Researcher: What is the target, and where is its site?

Modeller: It is a pyridine nucleotide-disulfide oxidoreductase from Mycobacteriaceae, possibly just one domain. The site spans helices, a strand and loops, mixing hydrophobic and charged side chains. All structures and outcomes here are computed predictions, with no laboratory measurement behind them.

Researcher: The target sequence is MISADDVRGLLRSDEKDAVLVVIEGRAEVIGAGKLASADYRGALEVVSRDDLVRRIGESPSEREVDEQAAQLDTAVSELGG

The starting minibinder is MSIEELLIRILESLSEASGSSEPRRYIRRVRRGASDESIVRIYRRIVEFFLSARLGGELSRRDRRRIQNMIRILISMVREFIRRERRQ

Predicted starting complex, target first:
Amino acid sequence: MISADDVRGLLRSDEKDAVLVVIEGRAEVIGAGKLASADYRGALEVVSRDDLVRRIGESPSEREVDEQAAQLDTAVSELGG
Amino acid sequence: MSIEELLIRILESLSEASGSSEPRRYIRRVRRGASDESIVRIYRRIVEFFLSARLGGELSRRDRRRIQNMIRILISMVREFIRRERRQ
Repeated sequence: MISADDVRGLLRSDEKDAVLVVIEGRAEVIGAGKLASADYRGALEVVSRDDLVRRIGESPSEREVDEQAAQLDTAVSELGG
Repeated sequence: MSIEELLIRILESLSEASGSSEPRRYIRRVRRGASDESIVRIYRRIVEFFLSARLGGELSRRDRRRIQNMIRILISMVREFIRRERRQ
């Protein structure tokens, strides 16, 4: 569900307030402003770019990205998300 | 049990398990009668707080499982809540 590509996409997003969400069984990077829209009302907010950067830095290694993706995927899957 | 009651229970559990008073700030808002928009925002804050605390190693295995089970129920209730909202 959540892949290393999703984590990289979050880190590299052009959105000012980028967040990684899960909606309808898929992961997506959006600007936080879209969370107010009808299309995303049911989305599960997984992590913001700012929080991810605080945890692993702006330029994490490939290993660090893979580890974050696996941890997030497991945690979200256990919520049924 | 209502969505508001479950929100409060999860917020209390998160505060106790993590040692943070941050979740308790939302309890007052729920008790005053949260709007539909506030319910969705508080739900998102709960999930985000839980994921952050879990990945940060801040929760015991017992607390993680207990809170996780309540959040699974909350997710189901919020999905139904949003579904009903769209019909109105």

Would you expect Glu48→Gln, in the binder's third helix, to loosen its hold?

Modeller: No, the predicted hold is unchanged. Glu48 sits near like charges, the target's Glu45 and Asp51. Neutral glutamine rests against Glu45, but removing the repulsion apparently isn't enough to help.

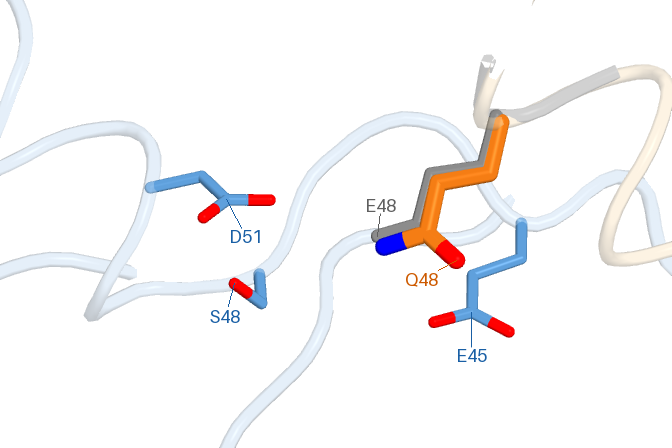
Glu48→Gln beside target Glu45, Ser48 and Asp51, with the old side chain gray, the new one orange and target residues blue. Only one of the repeated predictions is pictured each time, with dashes for its possible hydrogen bonds; the text counts only contacts that most of the models share.

Researcher: Rank Arg44→Leu, in the same helix, against the starting design.

Modeller: The starting design is predicted to bind far more strongly. Arg44 hydrogen-bonds to the target backbone at Leu35, Tyr40 and Arg41. Leucine's side chain cannot do that, and the variant has no reliable placement.

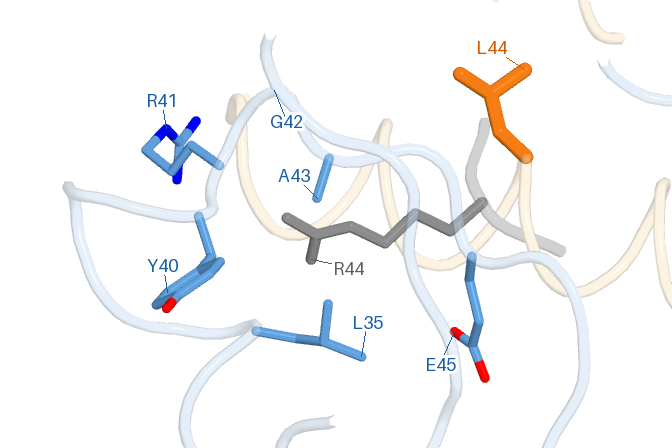
Arg44→Leu laid onto the earlier design's pose, near target Leu35, Tyr40 and Arg41.

Researcher: Is binding preserved, improved or reduced following Arg54→Trp?

Modeller: Preserved, in the prediction. Tryptophan still lies against the target's Ala75 and now packs on Glu78. The salt bridges from binder positions 54 and 64 to Glu78 disappear, perhaps offset by new hydrogen bonds to the target backbone elsewhere.

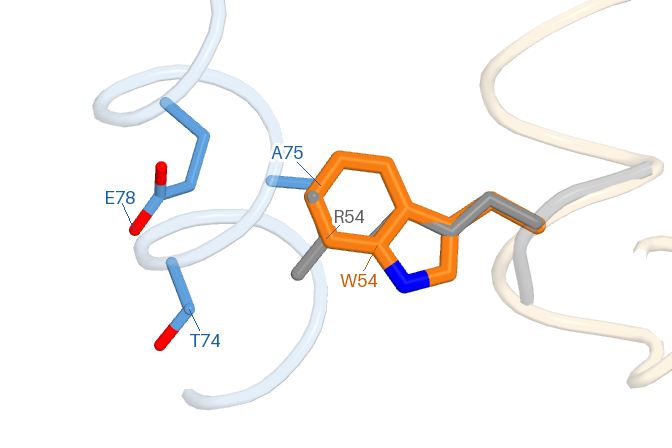
Arg54→Trp beside target Thr74, Ala75 and Glu78.

Researcher: Does Gln68→His, in the fourth helix, improve recognition?

Modeller: No, predicted recognition worsens. Glutamine leans on the target's Glu78; histidine keeps that contact, bonds to its backbone and reaches Leu79. Binder Leu55 loses touch with target Arg55, but the contacts don't clearly explain the decline.

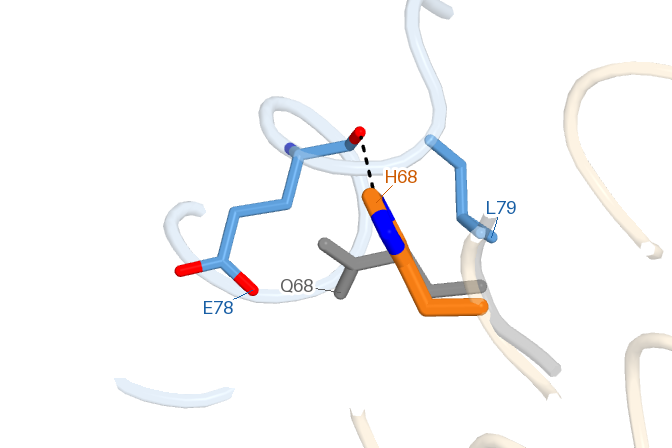
Gln68→His beside target Glu78 and Leu79.

Researcher: Does Ile71→Phe improve binding, or is it a liability?

Modeller: It's a large predicted liability. Ile71, also in the fourth helix, packs against the target's Leu79. With phenylalanine no dependable pose emerges, suggesting the ring is too bulky here.

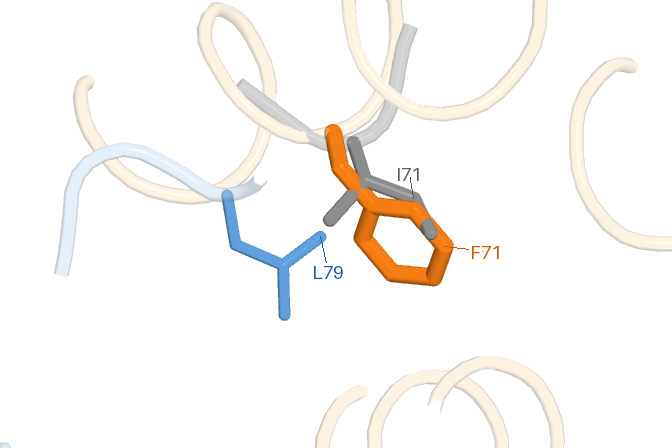
Ile71→Phe beside target Leu79.

Researcher: Would you expect Arg44→Val to loosen the hold?

Modeller: Yes, the modelled hold loosens sharply, again without a trustworthy pose. Like leucine, valine probably lacks the reach and hydrogen-bond donors needed to engage the target backbone around Leu35 and Arg41.

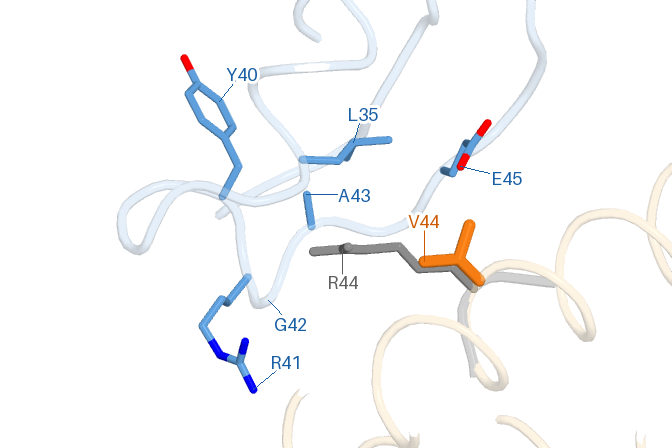
Arg44→Val laid onto the earlier design's pose, near target Leu35, Tyr40 and Arg41.

Researcher: How does Leu51→Phe rank against the best design so far, still the starting one?

Modeller: The starting design is expected to bind more strongly. Leu51, in the third helix, nestles against the target's Val46 and Ala75. Phenylalanine also reaches Val76 and Leu79, but binder Arg54 comes off Ala75, so the ring may crowd this patch.

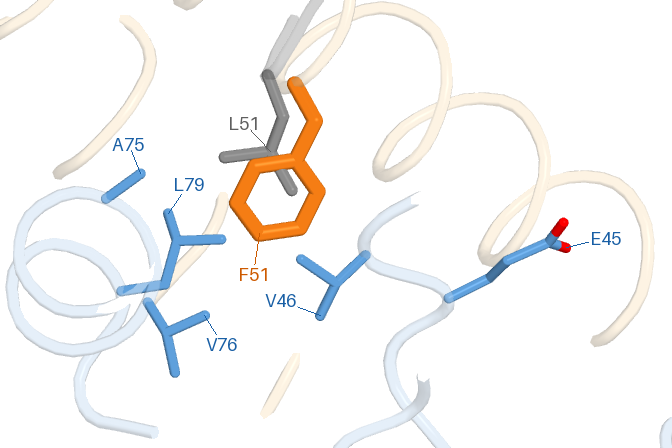
Leu51→Phe among target Val46, Ala75, Val76 and Leu79.

Researcher: Is binding preserved, improved or reduced with Gly56→Asp?

Modeller: Predicted binding improves. Glycine, in the third helix, makes no lasting target contact, whereas aspartate forms a salt bridge with the target's Arg55, the likely source of the gain. This becomes the best design so far.

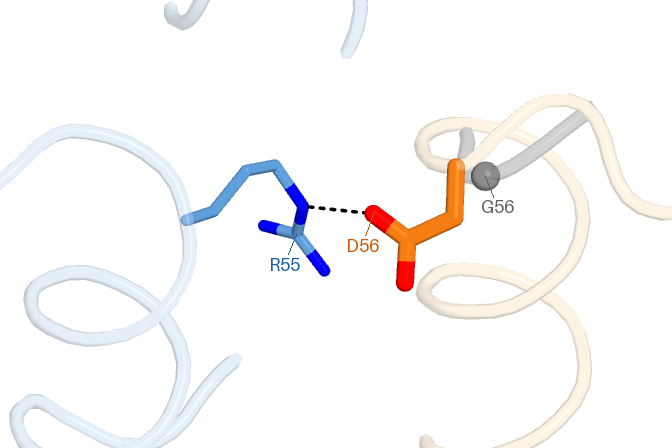
Gly56→Asp beside target Arg55.

Researcher: Does adding Glu48→Lys improve recognition?

Modeller: Yes, computed recognition improves. Lysine turns repulsion from the target's Glu45 and Asp51 into salt bridges, and binder Arg44 gains hydrogen bonds to the target backbone. Since glutamine made no difference earlier, the positive charge probably matters. Lys48 is carried forward with Asp56.

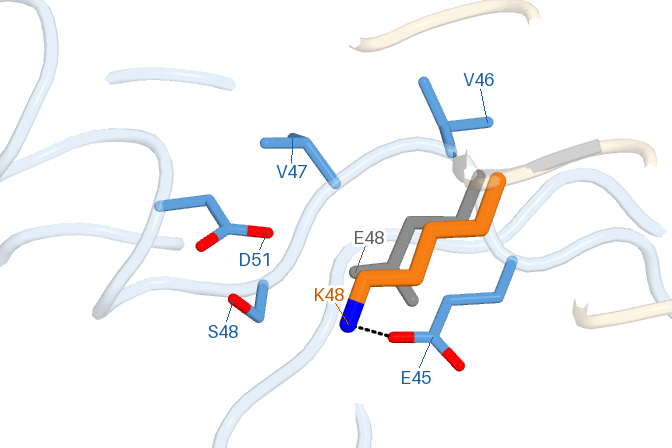
Glu48→Lys beside target Glu45, Ser48 and Asp51.

Researcher: Is Leu55→Thr an improvement or a liability?

Modeller: A severe liability, as modelled. Binder Leu55 spans the target's Arg55, Gln71 and Leu72. Shorter, more polar threonine touches only Arg55, which likely leaves that surface poorly covered.

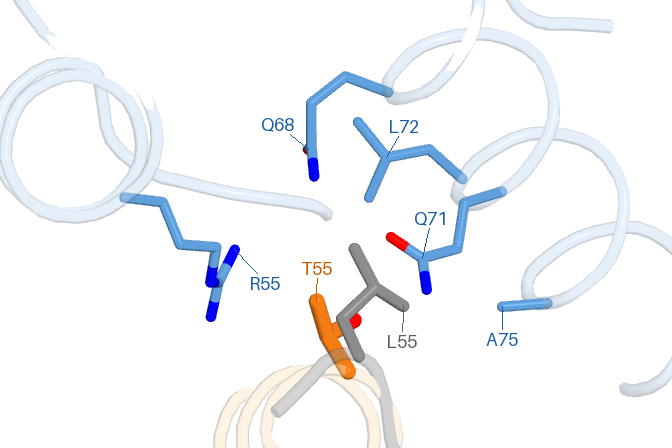
Leu55→Thr near target Arg55, Gln71 and Leu72.

Researcher: Would you expect Val47→Leu to loosen the hold?

Modeller: Yes, the prediction is a much looser hold. Either side chain rests on Leu44 in the target's strand. With leucine, though, binder Arg44, Lys48 and Leu51 lose contacts with target Ala43, Glu45 and Leu79, respectively. The extra bulk may shift the third helix.

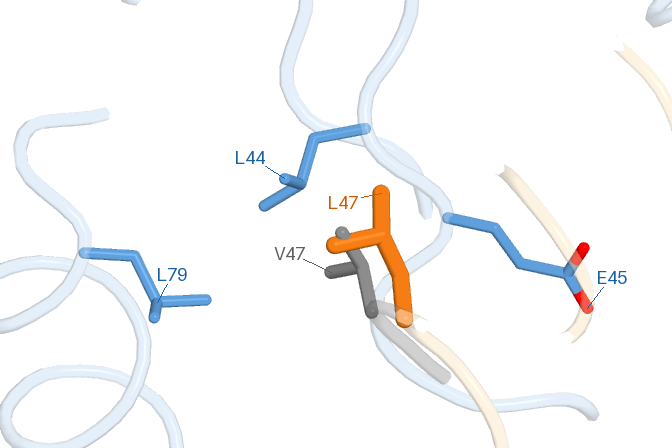
Val47→Leu near target Leu44, Glu45 and Leu79.

Researcher: Rank Leu55→Gly against the best design so far.

Modeller: The design with leucine is predicted to bind far more strongly. Glycine gives up the packing on target Arg55, Gln71 and Leu72, and binder Glu37 and Val40 lose contact with target Arg41. Together with threonine, this suggests the position needs a sizeable hydrophobic side chain.

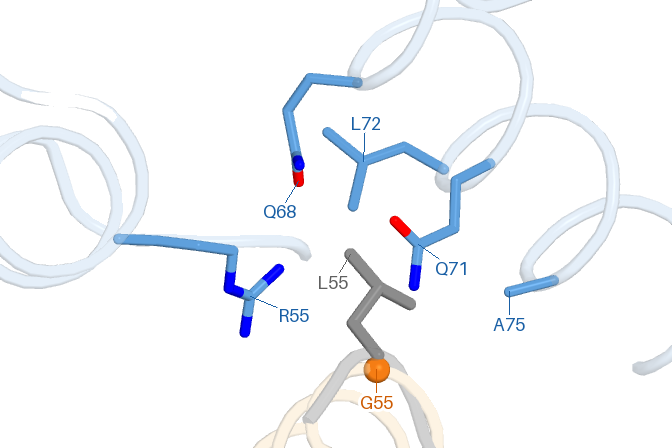
Leu55→Gly near target Arg55, Gln71 and Leu72.

Researcher: Is binding preserved, improved or reduced following Ile71→Val?

Modeller: It is predicted to be preserved. Valine still meets the target's Leu79, so this position seems to tolerate a slightly smaller side chain far better than an aromatic ring. The best design so far keeps isoleucine.

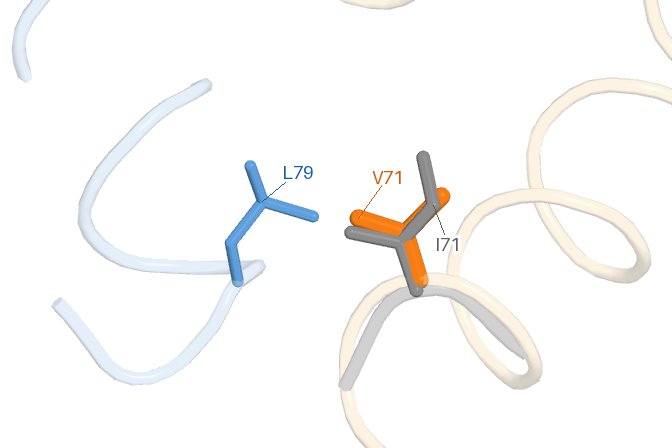
Ile71→Val beside target Leu79.

Researcher: Does Asp56→Gln improve recognition?

Modeller: No, modelled recognition worsens. In the best design so far, Asp56 pairs with the target's Arg54 and Arg55, while glutamine only grazes Arg55. With glycine also less favorable, the negative charge looks like the useful feature.

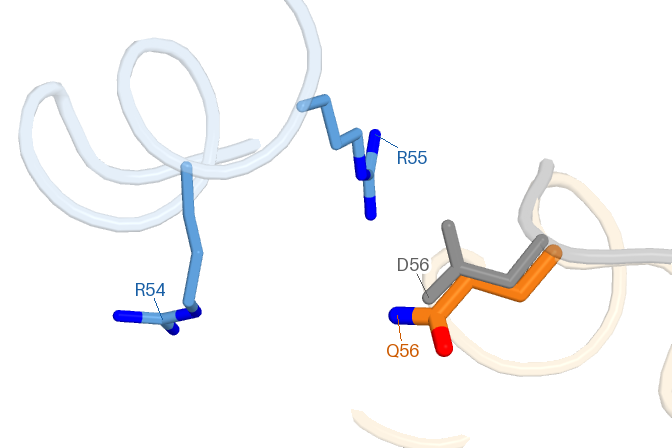
Asp56→Gln beside target Arg54 and Arg55.

Researcher: Does Phe50→Ile improve binding, or is it a liability?

Modeller: It's a major liability in the prediction. Phe50 extends from the third helix to the target's Leu79. Isoleucine makes no consistent target contact, probably for lack of reach, and binder Arg54 slips off target Ala75.

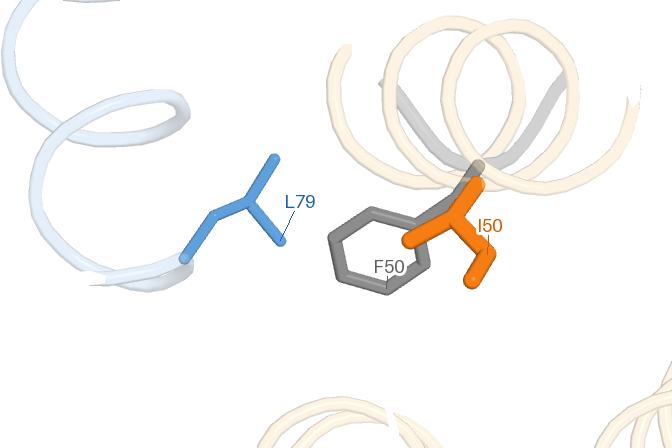
Phe50→Ile near target Leu79.

Researcher: Would you expect Val40→Tyr to loosen the hold?

Modeller: No, it tightens the predicted hold. Both side chains lie against Arg41 in a target loop, where a ring may offer a broader surface. Binder Tyr43 gains packing and a backbone hydrogen bond at target Gly42, although binder Glu37 loses its salt bridge and Arg44 some hydrogen bonds. Tyr40 joins Lys48 and Asp56 in the best design so far.

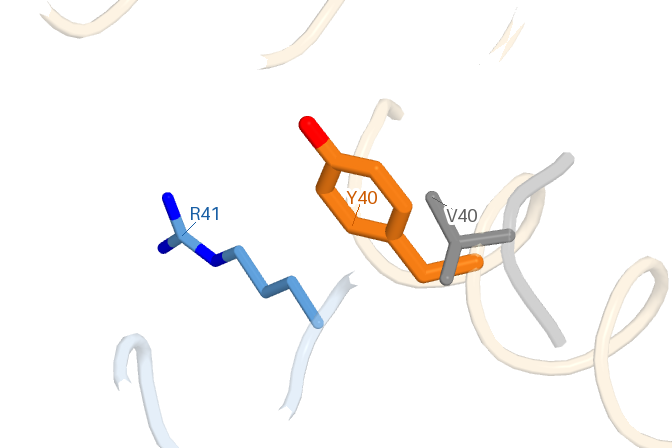
Val40→Tyr beside target Arg41.

Researcher: How does Tyr43→His rank against that design?

Modeller: They look equivalent in predicted binding. Histidine stays against the target's Gly42 without tyrosine's hydrogen bond. Binder Glu37 regains its salt bridge to target Arg41 and Lys48 gains a backbone hydrogen bond with target Glu45, which may compensate. Tyrosine stays.

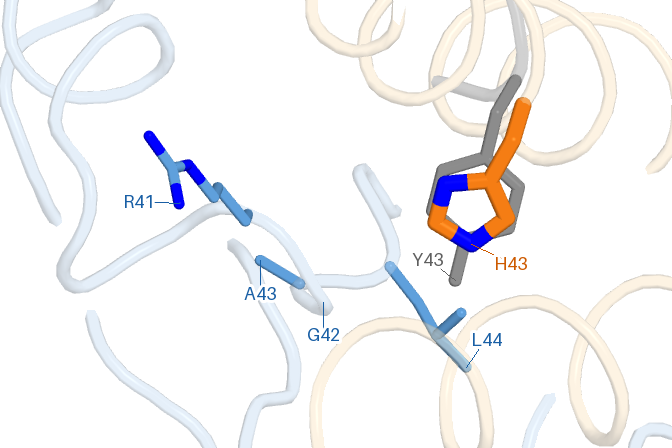
Tyr43→His near target Arg41, Gly42, Ala43 and Leu44.

Researcher: Which design is best overall?

Modeller: The one carrying Val40→Tyr + Glu48→Lys + Gly56→Asp. It is predicted to bind far better than the start, with a confidently modelled interface.

Its sequence is MSIEELLIRILESLSEASGSSEPRRYIRRVRRGASDESIYRIYRRIVKFFLSARLDGELSRRDRRRIQNMIRILISMVREFIRRERRQ

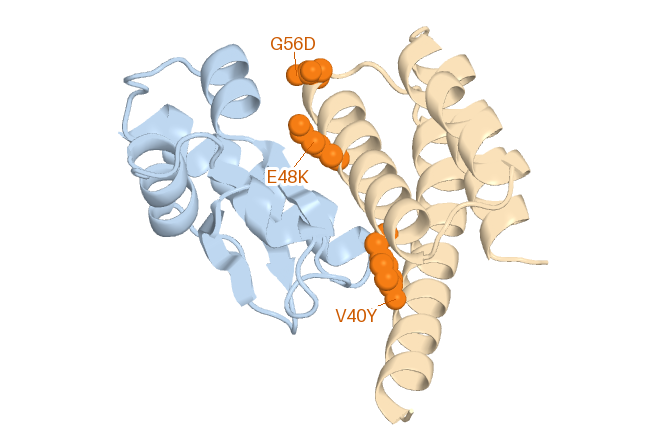
The final complex, with the target pale blue, the binder pale orange and side chains that differ from the start as orange spheres.

Researcher: What does this target want from a binder?

Modeller: The predictions favor a closely fitted hydrophobic center. That means binder Val47 on target Leu44, Leu51 against Val46 and Ala75, and Leu55 across Arg55, Gln71 and Leu72. The target's Leu79 is best met by phenylalanine at binder position 50 and isoleucine or valine at 71.

Around that center, they favor binder Arg44 bonding to the target backbone, lysine at 48 facing the target's Glu45 and Asp51, aspartate at 56 facing its Arg54 and Arg55, and tyrosine at 40 against its Arg41. Binder position 43 tolerates histidine, and 54 tryptophan.

The edits to avoid, by these predictions, are bulkier side chains at binder positions 47, 51 and 71, smaller ones at 50 and 55, aliphatic replacements for Arg44, loss of the negative charge at 56, and histidine at 68.